Side-chain requirements of a minibinder for an NTF2 family protein

A site that combines a β-strand with the face of a helix poses two chemical problems at once. The strand offers backbone groups that need precisely aligned hydrogen-bond partners, while the helix presents polar and nonpolar side chains whose burial must repay the cost of displacing water. The target here, a nuclear transport factor 2 (NTF2) family protein from Actinomycetes, presents such a site to a 75-residue minibinder.

Target sequence: MSQQSHSIVQNAWKAFASHDADRISAVFTEDAEWLAPPGNATAIALDAPSHMVGRKAIVRFLAEDFPRLFVRDVTVTFHEFHTDGERVVVEETMTATLANGNHYANDYCFVFELRDELIHRVREYMDTARGHRMVFGEVPSSSSSAWPRCGHTPPNSRSASVTDVGCPSAR

Starting binder sequence: GKTKVRVTKEGWVQITYENGFKGKERFPDLNEEGKEALRQFFKDLLGVSEEKLEKVTEFVMEQIKKGAETVTFYV

The two are predicted to dock like this:
Amino acid sequence: MSQQSHSIVQNAWKAFASHDADRISAVFTEDAEWLAPPGNATAIALDAPSHMVGRKAIVRFLAEDFPRLFVRDVTVTFHEFHTDGERVVVEETMTATLANGNHYANDYCFVFELRDELIHRVREYMDTARGHRMVFGEVPSSSSSAWPRCGHTPPNSRSASVTDVGCPSAR
Amino acid sequence: GKTKVRVTKEGWVQITYENGFKGKERFPDLNEEGKEALRQFFKDLLGVSEEKLEKVTEFVMEQIKKGAETVTFYV
């Protein structure tokens, strides 16, 4: 039971990797939903919704929109799968080359809900601050760590430690 | 081109699809206890027949047992 749920989700990543609309469509229920963090950098960069409602919207994103931003060298490293048979939690790292040529790396946690051996709901979590930095670039920090005085955008958290400079591990 | 499989003695298993997309996972125990996890990974990501799945899994296990630092092949 739990091995089958794990396999359904891991096999689905094969479909996502293909960017083939028919293969991707085959792993979702017709009314599936994908919920990513509102305002996440990927959605902003692609002018795509963070909450996709229905299989057609999800397929369009995975087959057409995703490859416009993550254009090559896409690598998914699977770290952990956890399942109770109906939900599958996946922890993973994705790296890629962005359309602007920059390197992208981020860590994700997905919660998949299955129905009739198909994916019915995906709730996506990631480091949204790193995602923003990786897609849109870092904002140069001042000599202090103070928040911007006239803006509504919080500054990225930065420190002077030796690990502040883009370590690919869980930062 | 075909789907490429690369396995290291440290337990990294990487699959590279024809379009360049890669999926990888670390299997720290590439021995009899860890063999089923490897087989399931191949089953989920390679899409080959059960007969070929068994052959590929056994091939990797034997090469690593023989001391290969890296096993590379296409399916």

All structures and binding outcomes described here come from computation, not experiment. In the starting design, the binder's third strand pairs with target Val74, Val76 and Phe78, and its first helix lies against target Gln3, Ser7, Gln10 and Asn11. Each candidate is made from, and compared with, the parent sequence, meaning the best design up to that point.

1. N19T with K22W scores far below the parent sequence. In the parent, the binder's loop residue Asn19 hydrogen-bonds to the backbone of target Ala17, and its Lys22 pairs with target Val74 and Val76 while resting against Thr75. The candidate cannot be placed reliably on the target. Threonine may fail to reach the backbone, or tryptophan may crowd the strand, but the two effects are not separated.

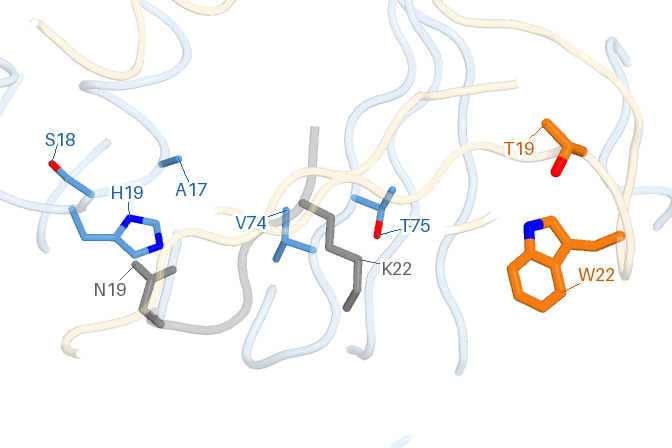
N19T and K22W are overlaid on the parent pose near target Ala17, Val74 and Thr75, with old side chains gray, new ones orange and target residues blue. Dashes in these pictures mark polar contacts in a single prediction; the text counts only contacts that most of the models share.

2. E25Q makes the binder more likely to bind, by the model. On the third strand, Gln25 retains the glutamate's hydrogen bond to target Gln10 and its contact with Phe78, while binder Tyr17 and Leu45 gain contact with target Trp13. A neutral amide of the same length plausibly costs less to bury beside an aromatic ring. The mutation is carried forward.

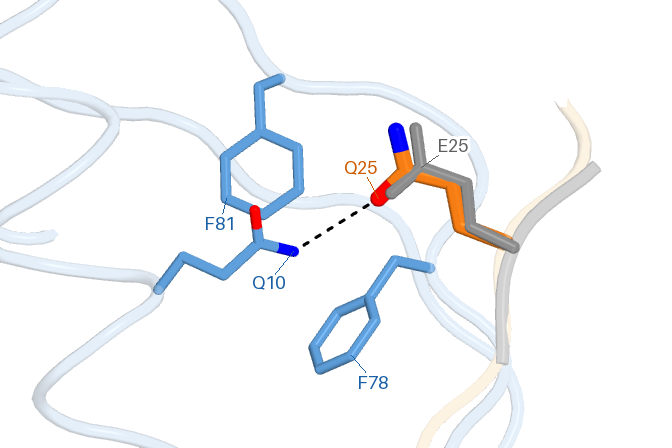
E25Q is shown with target Gln10, Phe78 and Phe81.

3. With Q25N, the candidate scores far below its parent, and no dependable binding geometry emerges. Asparagine keeps the amide but is one methylene shorter. This suggests that binder position 25 needs enough reach to meet target Gln10 while lying against Phe78.

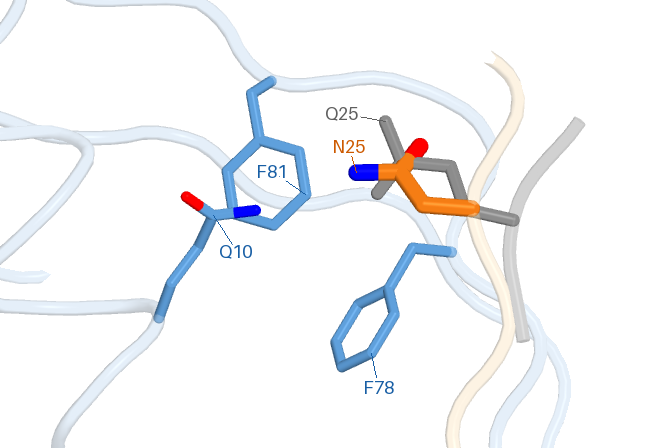
Q25N is shown with target Gln10, Phe78 and Phe81.

4. F21A and K22L together leave the binder much less likely to bind, by the model, and its placement is uncertain. The parent's Phe21, on the third strand, sits among target Ala17, His19, Phe66 and Val74. Alanine would leave this largely nonpolar patch uncovered, although replacing binder Lys22 beside target Thr75 may also contribute.

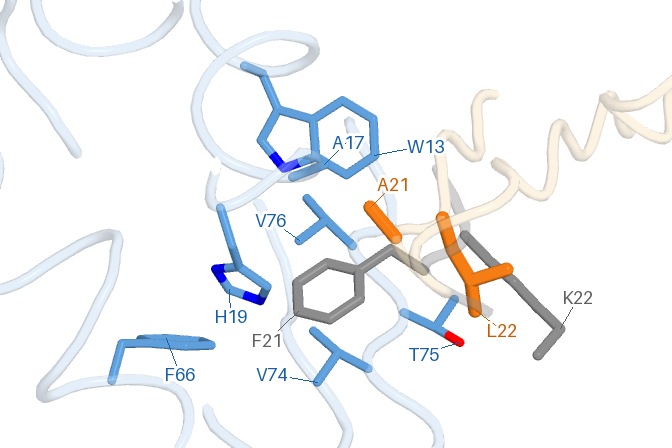
F21A and K22L are overlaid on the parent pose near target Ala17, His19, Phe66, Val74 and Thr75.

5. The helix mutations Q40V and L45F score far below the parent sequence, yielding no credible complex. Valine cannot reproduce the side-chain hydrogen bond from binder Gln40 to target Ser7. Phenylalanine may also be too bulky where binder Leu45 meets target Gln10 and Trp13. Either change could be responsible.

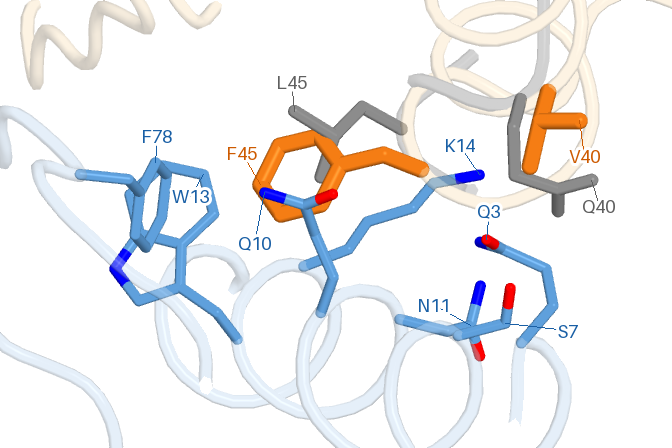
Q40V and L45F are overlaid on the parent pose near target Gln3, Ser7, Gln10 and Trp13.

6. F41Y alone makes binding much less likely, by the model. Phe41, on the binder's first helix, lies against target Gln10, and tyrosine adds only a hydroxyl. That group may lack room or a hydrogen-bond partner, but without a trustworthy structure for the candidate the cause remains open.

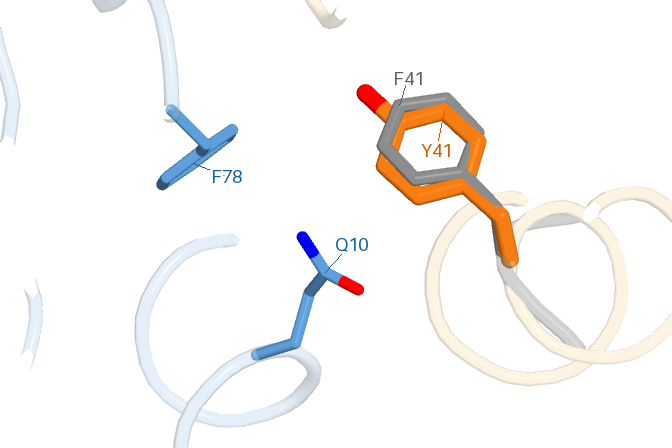
F41Y is overlaid on the parent pose near target Gln10 and Phe78.

7. The N19L candidate scores far below the parent and has no well-defined position on the target. Leucine is close to asparagine in size, but its side chain cannot hydrogen-bond to the backbone of target Ala17. Because the mutation stands alone, it points to a need for polar chemistry at this point in the binder's loop.

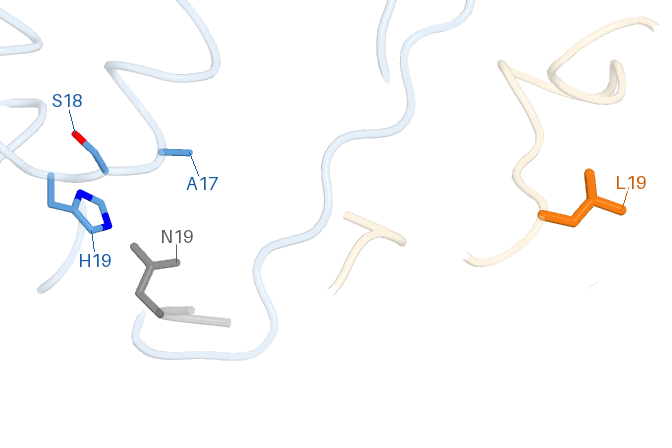
N19L is overlaid on the parent pose near target Ala17, Ser18 and His19.

8. Y17F with Q40K scores about level with the parent sequence. On the binder's second strand, Phe17 still touches target Trp13 and Lys14 but no longer Ala17. Binder Lys40 keeps the hydrogen bond to target Ser7 and adds one to the backbone of Gln3, and the backbone of binder Leu45 gains one to target Lys14. Meanwhile, target Gln10 loses its bond to binder Gln25 and its contact with Phe41, and target Asn11 loses its bond to binder Asp44. Gains and losses appear to cancel, and neither mutation is retained.

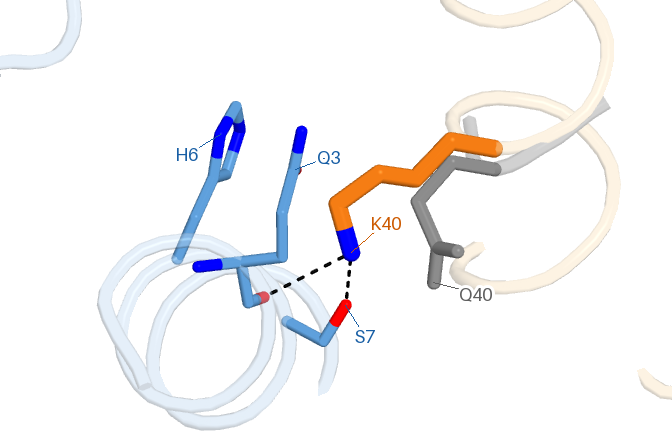
Q40K is shown with target Gln3, His6 and Ser7.

9. Combining N19M and F41Q gives a candidate that is far less likely to bind, by the model. No reliable complex is predicted. Methionine lacks the amide that bonds to target Ala17, and glutamine removes the aromatic surface facing target Gln10. Both losses are plausible causes, given the single mutations at these positions.

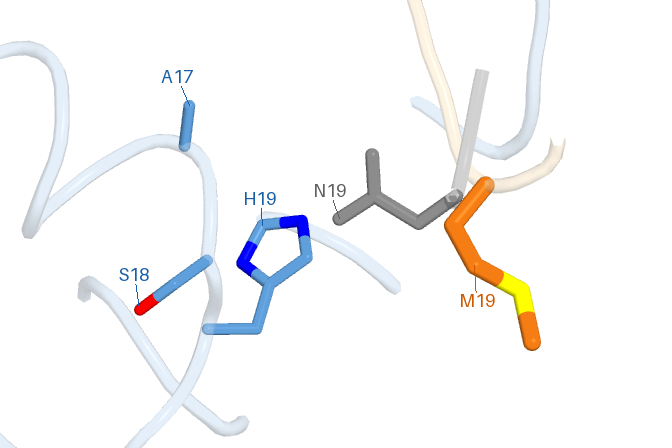
N19M is overlaid on the parent pose near target Ala17, Ser18 and His19.

10. Y17W and L46E score far below the parent, with the binding geometry unresolved. Tryptophan may overfill the space that binder Tyr17 occupies against target Trp13, Lys14 and Ala17. Binder Leu46 only grazes target Lys14, so interface contacts say little about it, although a charge there could disturb the binder's own fold.

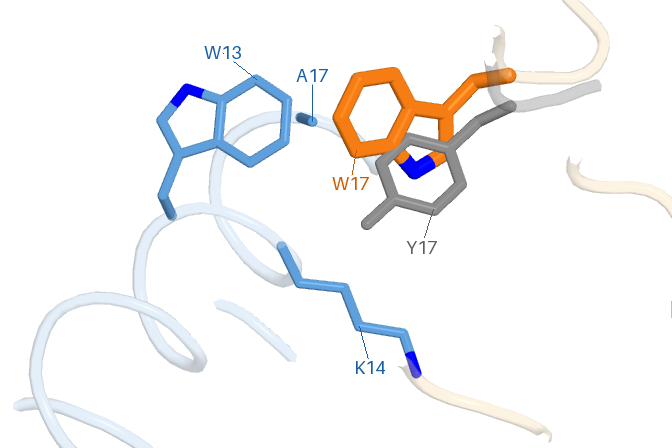
Y17W is overlaid on the parent pose near target Trp13, Lys14 and Ala17.

11. With N19Y and Q40S, binding becomes much less likely, by the model, which finds no convincing arrangement of the chains. Tyrosine puts a large ring in place of the compact amide at target Ala17, and serine may be too short to reach target Gln3 and Ser7. Their separate contributions are unknown.

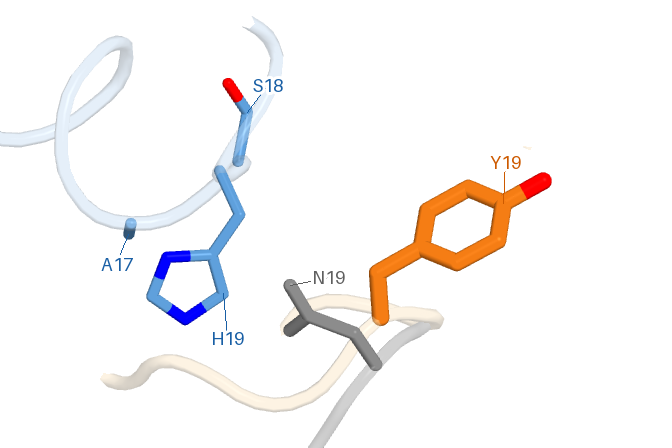
N19Y is overlaid on the parent pose near target Ala17, Ser18 and His19.

12. K24H paired with L45Y scores far below the parent sequence and cannot be positioned with confidence. Binder Lys24 lies along target Thr75 and Thr77 while its backbone pairs with Val76 and Phe78, and histidine may follow that surface less well. Tyrosine at binder position 45 may crowd target Gln10 and Trp13, though neither ring tried there is tested alone.

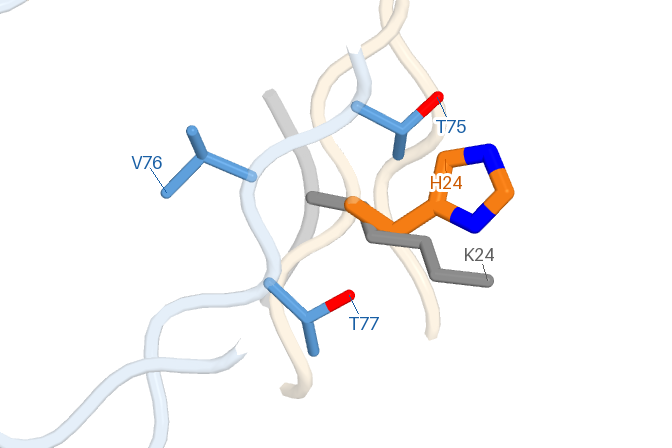
K24H is overlaid on the parent pose near target Thr75, Val76 and Thr77.

13. The candidate carrying K22L and Q40S is much less likely to bind, by the model, and its orientation is uncertain. Leucine could in principle keep the strand's backbone bonds, so the fault may lie in its fit against target Thr75 or in serine's short reach toward target Ser7. Each mutation appears in an earlier low-scoring pair, but neither is isolated.

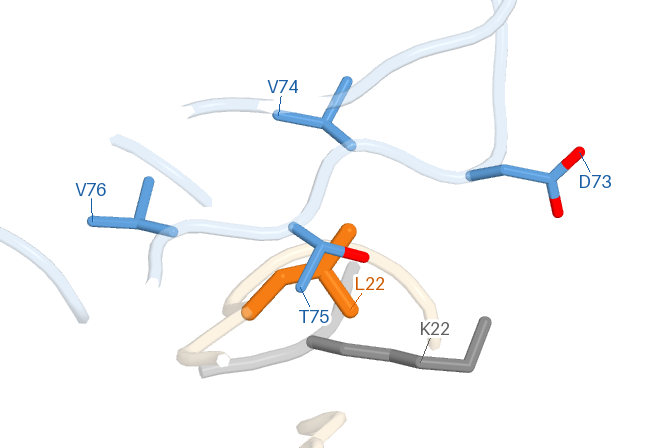
K22L is shown with target Asp73, Val74, Thr75 and Val76.

14. D44G scores far below the parent. Asp44, on the binder's first helix, hydrogen-bonds to target Ser7 and rests against Ser7 and Gln10, whereas glycine keeps only a backbone bond to Asn11. Binder Lys43 now touches target Ser7, but binder Gln25 loses its bond to target Gln10, and binder Tyr17 and Leu45 lose contact with target Trp13. Glycine probably both removes an anchor and loosens the helix.

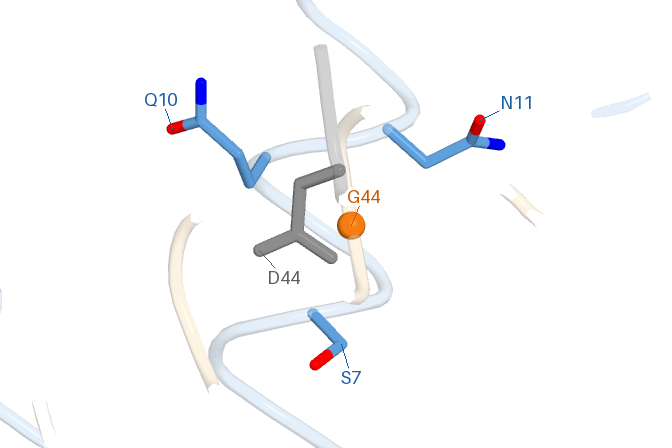
D44G is shown with target Ser7, Gln10 and Asn11.

15. G23Y with K24R scores above the parent sequence. Gly23, on the binder's third strand, scarcely reaches target Trp13, Val76 and Phe78. Tyr23 presses against all of these and Ala17, and hydrogen-bonds to the backbone of Trp13. Binder Arg24 repeats the lysine's contacts. Binder Tyr17 and Leu45 give up target Trp13, and Leu45 gains target Lys14. The contacts suggest that tyrosine fills a gap between the target's helix and strand, although arginine may share the credit. Both mutations are carried forward.

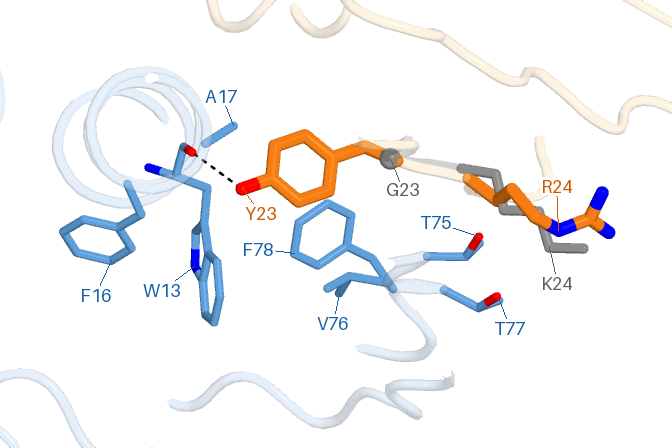
G23Y and K24R are shown with target Trp13, Ala17, Thr75, Val76, Thr77 and Phe78.

The best design of the series is candidate 15, which carries G23Y, K24R and E25Q. It scores far above the starting design, and its interface is predicted with confidence.

Final binder sequence: GKTKVRVTKEGWVQITYENGFKYRQRFPDLNEEGKEALRQFFKDLLGVSEEKLEKVTEFVMEQIKKGAETVTFYV

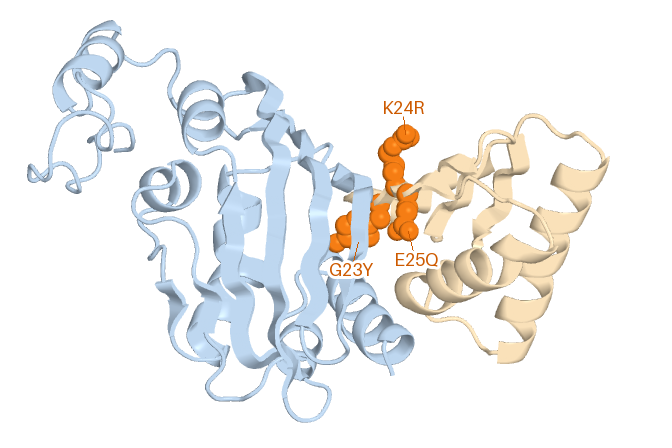
The final complex is shown with the target pale blue, the binder pale orange and the side chains that differ from the start as orange spheres.

The predictions favor a binder whose third strand pairs with target Val74, Val76 and Phe78 through the backbone at positions 22 and 24, with long, flexible side chains over target Thr75 and Thr77. On that binder strand, they favor Phe21 on the nonpolar patch, Tyr23 (assessed only with Arg24) between helix and strand, and a neutral amide of glutamine's length at position 25. Elsewhere on the binder, they favor Asn19 for its bond to the target backbone, Asp44 against target Ser7, and Phe41 and Leu45 against target Gln10. Phenylalanine at position 17 and lysine at 40 are tolerated together, consistent with a modest ring at the first and a long hydrogen-bonding chain at the second.

The clearest changes to avoid are shortening Gln25, replacing Asn19 with a nonpolar residue, adding a hydroxyl to Phe41 and removing the Asp44 side chain. Large rings at binder positions 17, 22 and 45, and short side chains at 21 and 40, also appear disfavored, though that evidence comes only from paired mutations.